# Designing a minibinder for a polymerase nucleotidyl transferase domain-containing protein

The target was a polymerase nucleotidyl transferase domain-containing protein from Cyanobacteriota.

Target sequence: MIPFSQIQAFSQQIAERFEPERIILFGSYACGEPNKNSDVDLLVILPFEELPVHKAIEIRQRVPATFPLDLIARTPEQIQQRLEMGDFFIQDILNNGQVLYEAHHSRMD

Starting binder sequence: MEEEFLKLLKAYLEGDEESEKEYEKKLKKFYEKDKKKLIKLIKENEEKDEKLAFIAKYINPEMDLTEFISRLKFARRQYKKAKRR

Folding the sequences together gives this model.
């Protein structure tokens, strides 16, 4: 199993390079039930115009992980759209995930 | 292929931890082949099968492969919680 400090350090590297709005840990590592085969699951929320899969690949290429990682990149607008549609998966990440990074200028929202 | 995919999804949902990785690998392979067909297949069968109805709540047609697997992991966790309480 991957130490939390290692996951935190990884998220900080992403934050330094990409300046996201948030990085959220979800899945088994956030729920406290990881096993030896569990991947680390991250949602990175940031502005971009590429396809989300291409942005996720870019992040992984520029900040290589040393552990099994599933990374999802979404824009704030995409997250909002999914929430408006009642997406249970997105709701759970936002409500129960562990925020590893949040931009300092998050004002009143 | 269609029956194999649905059987695999249901086995994954119920699954023991020993088979989890093998099922994920096979599910990834099916999804890479034709994700729109597979999502349609799940939706067409949800009213016939409670497990497929449960999975259908967490998927959408725009998922890439990583998101598909992440959503299935989430669905499995929720399913197991519902069976316990």
């Amino acid at each position: 199993m991957i130490p939390f400090s290692q996951i935190q350090a990884f998220s900080q590297q992403i934050a330094e390079r990409f300046e996201p709005e948030r990085i959220i840990l979800f899945g088994s590592y956030a729920c406290g039930e990881p096993n030896k085969n569990s991947d680390v699951d991250l949602l990175v929320i940031l502005p971009f115009e590429e396809l989300p899969v291409h942005k996720a690949i870019e992040i992984r290429q520029r900040v290589p992980a040393t552990f099994p990682l599933d990374l999802i990149a979404r824009t704030p607008e995409q997250i909002q759209q999914r929430l408006e549609m009642g997406d249970f998966f997105i709701q759970d990440i936002l409500n129960n995930g562990q925020v590893l990074y949040e931009a300092h200028h998050s004002r009143m929202d | 292929m269609e029956e194999e995919f649905l059987k695999l999804l249901k086995a994954y949902l119920e699954g023991d931890e020993e088979s989890e990785k093998e099922y994920e690998k096979k599910l990834k392979k099916f999804y890479e082949k034709d994700k729109k067909k597979l999502i349609k297949l799940i939706k067409e069968n949800e009213e016939k099968d409670e497990k497929l109805a449960f999975i259908a709540k967490y998927i959408n047609p725009e998922m890439d492969l990583t998101e598909f697997i992440s959503r299935l992991k989430f669905a499995r966790r929720q399913y197991k919680k519902a069976k316990r309480r």

All structures and binding effects described here were inferred by computation, not measured.

## Helix 5 and its neighbors

The S70->F variant of the binder was predicted to be weaker than the starting design, which served as the first parent sequence. In helix 5, S70 had rested against target F26 and F89, but with phenylalanine the binder could not be placed reliably. The rigid ring may have been too bulky for this site.

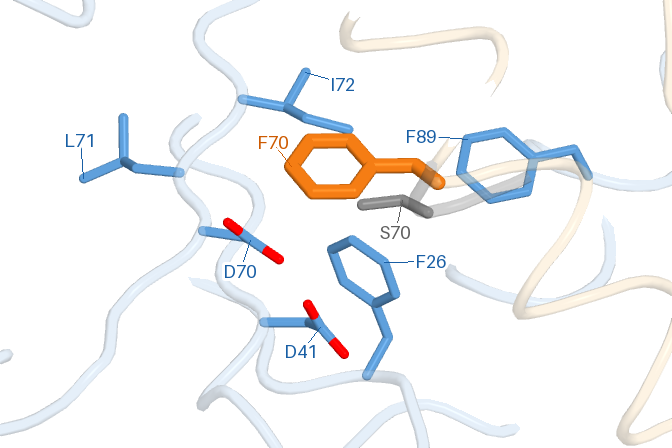
S70->F near target F26, I72 and F89, with the old side chain in gray, the new one in orange and target residues in blue. These views use one predicted model apiece and draw its polar contacts as dashes; the discussion ignores those that don't recur across predictions.

The combination Y58->F, D64->G and E67->A was likely a large setback. In the parent sequence, Y58 of helix 4 lay against target F88, loop residue D64 grazed target V53 and R74, and E67 of helix 5 touched target I72 and formed a salt bridge with R74. No dependable binding mode emerged. Losing the bridge was one plausible cause, inseparable from the other changes.

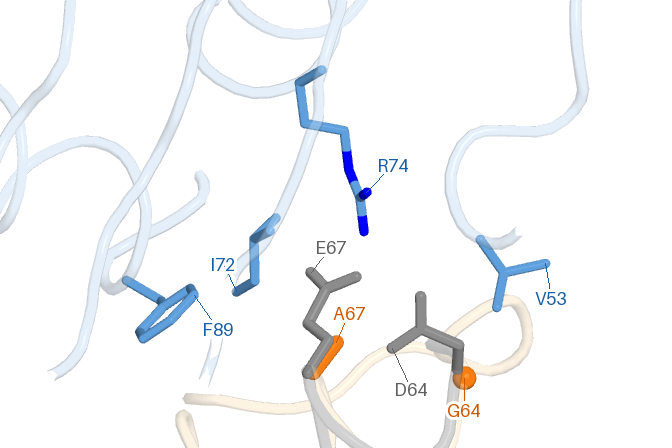
E67->A and D64->G, superimposed on the parent's pose, near target V53, I72 and R74.

When R71->F and K73->A were introduced into helix 5, predicted binding was greatly weakened. R71 had paired with target D87 and leaned on F89, while K73 had bridged target D41 and D70. The variant's placement was uncertain, perhaps because both positive charges facing these acids were gone.

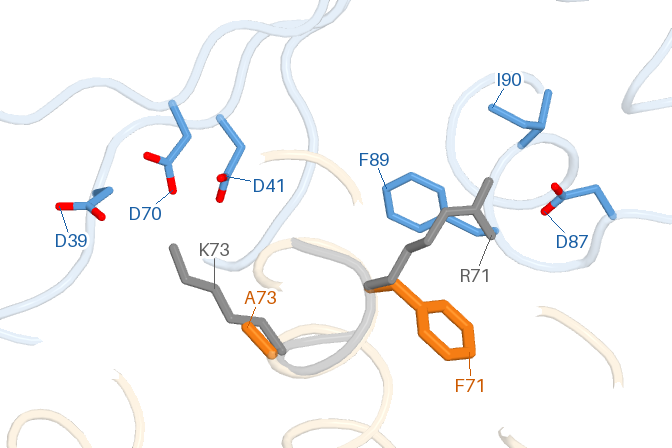
R71->F and K73->A, superimposed on the parent's pose, near target D41, D70, D87 and F89.

Carrying S70->L, the binder was predicted to bind better than the parent sequence. Leucine kept serine's contacts with target F26 and F89 and also reached D41, D70 and I72, although binder R77 lost touch with target C31. A branched, flexible side chain apparently filled space that serine left empty and phenylalanine fitted poorly. This variant became the parent sequence.

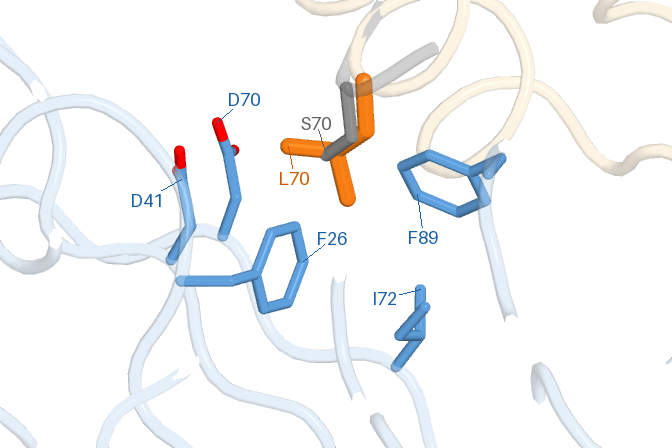
S70->L among target F26, D41, D70, I72 and F89.

## The target-facing sides of helices 2 and 5

The variant with K21->Q, E67->K and R77->I was computed to be a much weaker binder than its parent. K21 of helix 2 had formed a salt bridge with target D39 and a hydrogen bond to the backbone of target N37. In helix 5, E67 had paired with target R74 and R82, and R77 had lain over target G27. No reliable complex was obtained. Lysine at position 67 might have repelled the target arginines, though any of the mutations could have contributed.

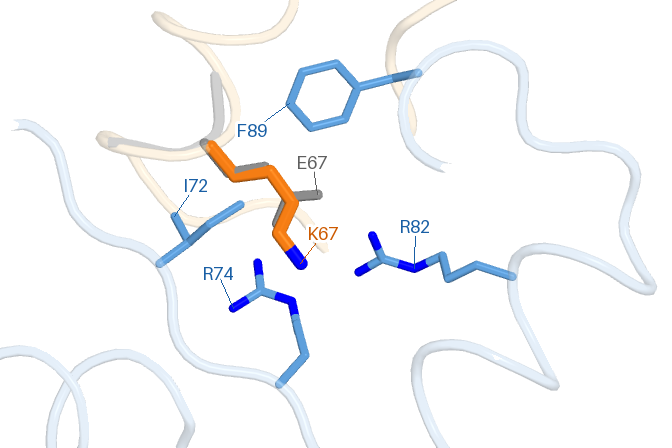
E67->K, superimposed on the parent's pose, near target R74 and R82.

Together, E17->Q, T66->R and K73->Y were likely a major step backward. E17 of helix 2 had hydrogen-bonded to target N35, and T66 of helix 5 had only brushed target D70, L71 and I72. The variant had no well-defined position on the target. Tyrosine could not supply the charge that K73 offered target D41 and D70, and arginine may have crowded position 66.

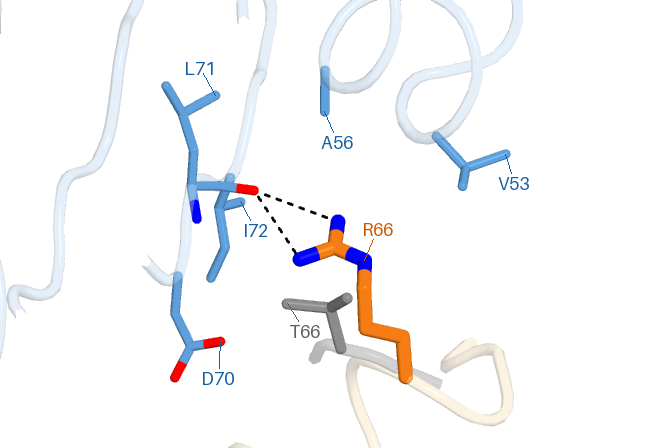
T66->R near target D70, L71 and I72.

When R71->Q and F74->L were introduced, modelled binding was sharply weakened. Glutamine removed the charge that had paired with target D87, and leucine replaced a helix 5 ring that had rested on target F89 and D92. Either loss could have mattered, but the resulting geometry was too uncertain to interpret.

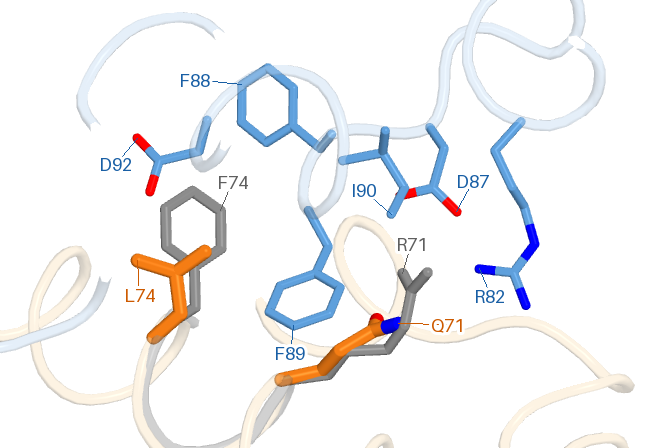
R71->Q and F74->L near target D87, F89 and D92.

Carrying E17->Y and R77->L, the binder was expected to bind worse than the parent sequence. Y17 lay against target N35 without the former hydrogen bond, and L77 still touched target G27. Elsewhere, binder L70 lost contact with target F89, suggesting that the central packing had been disturbed.

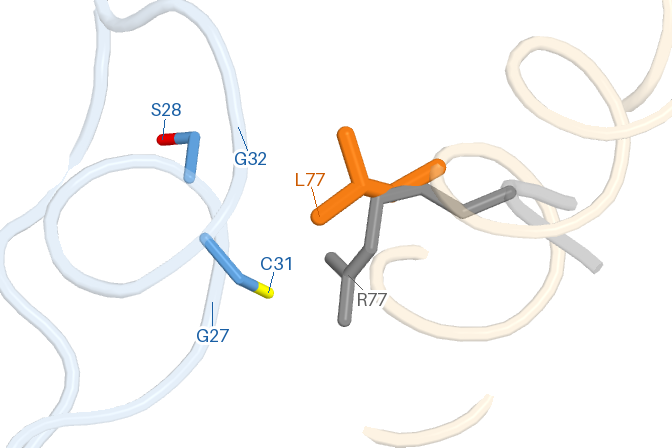
R77->L near target G27, S28 and C31.

## The acidic pair at the start of helix 5

The variant with D64->E and E67->D was predicted to be a stronger binder than its parent. Whereas D64 had scarcely reached target V53 and R74, the longer E64 settled against V53 and formed a salt bridge with R74. The shorter D67 kept its bridge to target R74 but gave up the one to R82. Two carboxylates around one arginine, with the added packing, may have outweighed that loss. Both mutations were carried forward.

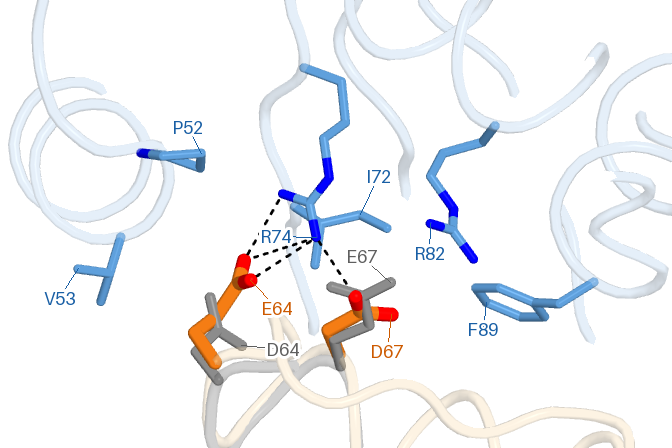
D64->E and E67->D near target V53, R74 and R82.

## The rim and center of the interface

The pair E17->D and R85->Q was likely an improvement. E17 had rested on target N35, whereas D17 only skimmed target N35 and N37. The binder's terminal residue 85 made no lasting target contact in either form. The contacts did not explain the gain, and both mutations entered the parent sequence.

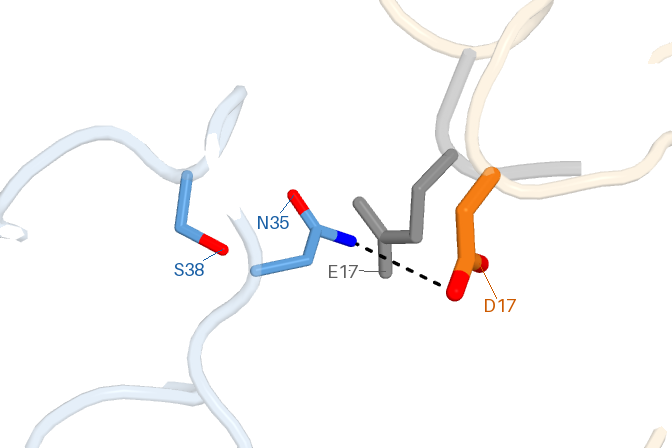
E17->D near target N35 and S38.

When E18->L and L70->A were introduced, predicted binding was greatly weakened. Position 18 in helix 2 had no stable target contact before or after. A70 still touched target F26 and F89 but no longer reached D41, D70 or I72. Binder T66 also lost target I72, while binder K21 gained a hydrogen bond to the backbone of target N37. Alanine's contacts matched those of the original serine, making an underfilled site the likelier cause.

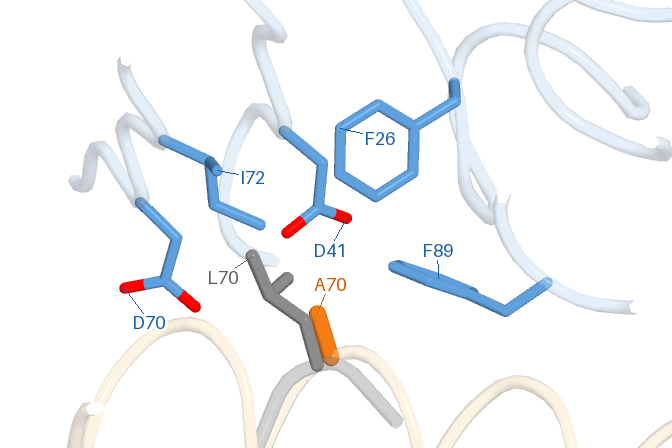
L70->A among target F26, D41, D70, I72 and F89.

Carrying N60->D and R84->K, the binder was modelled as binding worse than the parent sequence. Loop residue N60 had leaned on target R82, and D60 turned this into a salt bridge. Position 84, at the end of helix 5, held no persistent target contact either way. The new ion pair looked favorable, so the contacts left the decline unexplained.

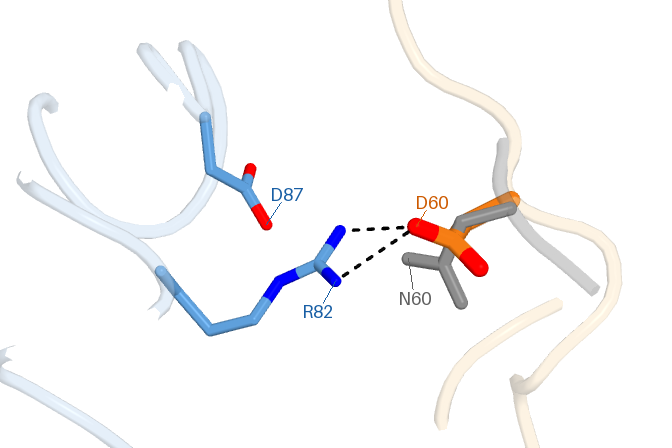
N60->D near target R82 and D87.

## Residues facing the target's aspartates

The K21->T variant was predicted to be a weaker binder than its parent. Lysine had lain along target N37 and paired with D39, whereas threonine hardly reached N37. A close approach between the negative charges of binder E24 and target D39 also disappeared, but this apparently did not compensate. The single mutation suggested that lysine's length and charge were useful here.

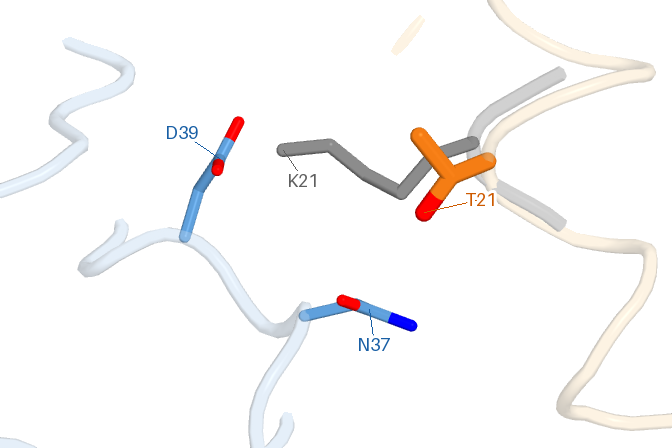
K21->T near target N37 and D39.

Combining R71->Y with K73->E was likely a severe setback. Y71 still touched target F89 and exchanged the salt bridge with target D87 for a hydrogen bond and packing. E73 replaced lysine's two bridges with a negative charge beside target D39, D41 and D70, making repulsion a plausible cause. Binder E64 also lost its bridge to target R74, binder T66 lost target D70, and binder E24 no longer lay close to target D39.

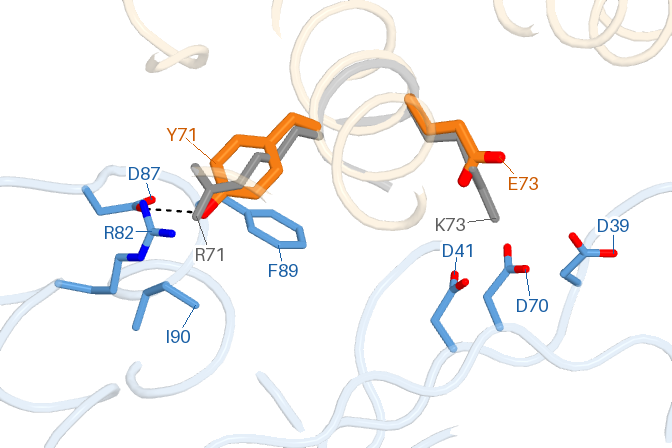
R71->Y and K73->E near target D39, D41, D70, D87 and F89.

## The rim and the supporting helices

When F30->L, K51->L and N60->D were introduced, computed binding was weakened. Positions 30 and 51, in helices 2 and 4, made no sustained target contact before or after, and D60 again bridged target R82. Both variants containing D60 thus fell behind, casting suspicion on it, although it was never tested alone.

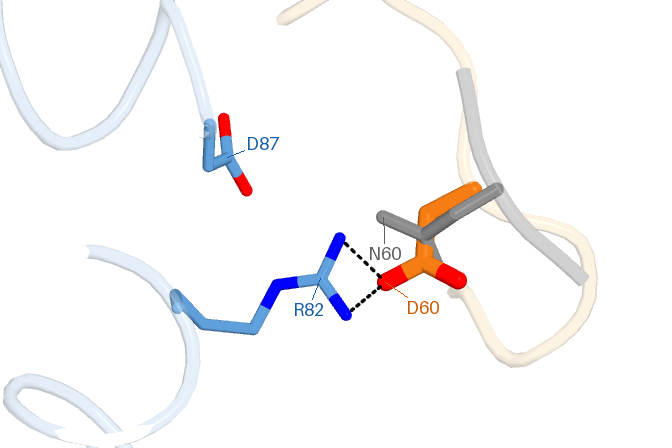
N60->D beside target R82 and D87.

Carrying E20->T, L38->A and L65->A, the binder was predicted to bind better than the parent sequence. In helix 2, E20 had grazed target N35, while T20 had no lasting contact. Positions 38 and 65, in helices 3 and 5, did not steadily engage the target in either form. Direct contacts offered no explanation, and all three mutations were kept.

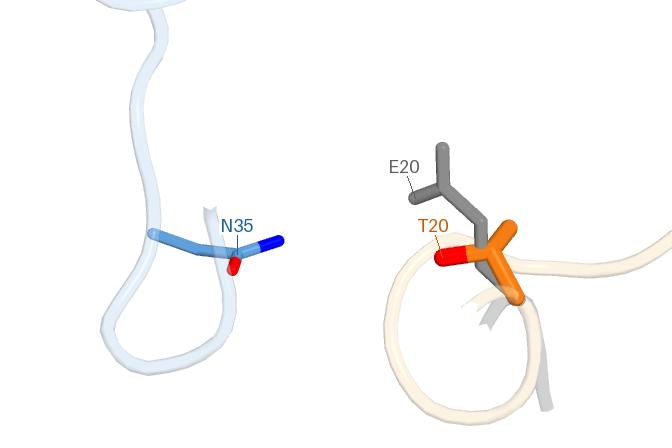
E20->T near target N35.

## The interface as a whole

The best design combined E17->D, E20->T, L38->A, D64->E, L65->A, E67->D, S70->L and R85->Q. It was predicted to bind far better than the starting design, with a confidently modelled interface.

Final binder sequence: MEEEFLKLLKAYLEGDDESTKEYEKKLKKFYEKDKKKAIKLIKENEEKDEKLAFIAKYINPEMEATDFILRLKFARRQYKKAKRQ

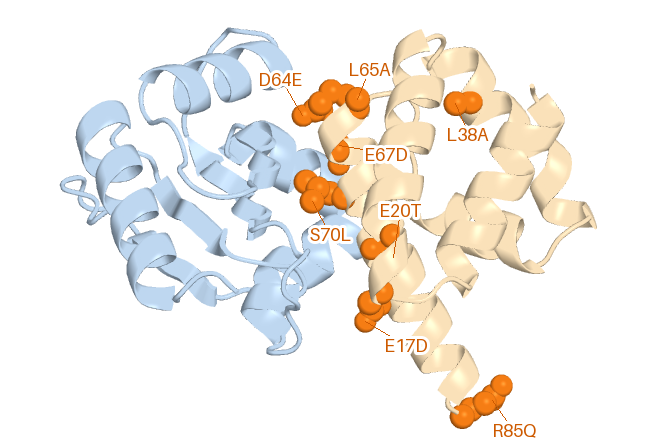
The final complex, with the target in pale blue, the binder in pale orange and the side chains that differ from the start as orange spheres.

The predictions favored an interface built on helix 5, with leucine at binder position 70 against target F26, I72 and F89. Around it they favored complementary charges: K73 for target D41 and D70, K21 for target D39, R71 for target D87, and E64 with D67 for target R74. Binder Y58 and F74 supplied aromatic packing on target F88 and F89, respectively, while N60, T66 and R77 made further contacts. Only positions 21 and 70 were mutated alone, so the other preferences were less certain.

The predictions disfavored a small side chain or a phenylalanine ring at binder position 70, and a short, neutral one at 21. They also disfavored combinations that removed or reversed the charge at 67, 71, 73 or 77, or that placed aspartate at 60, despite the salt bridge it added.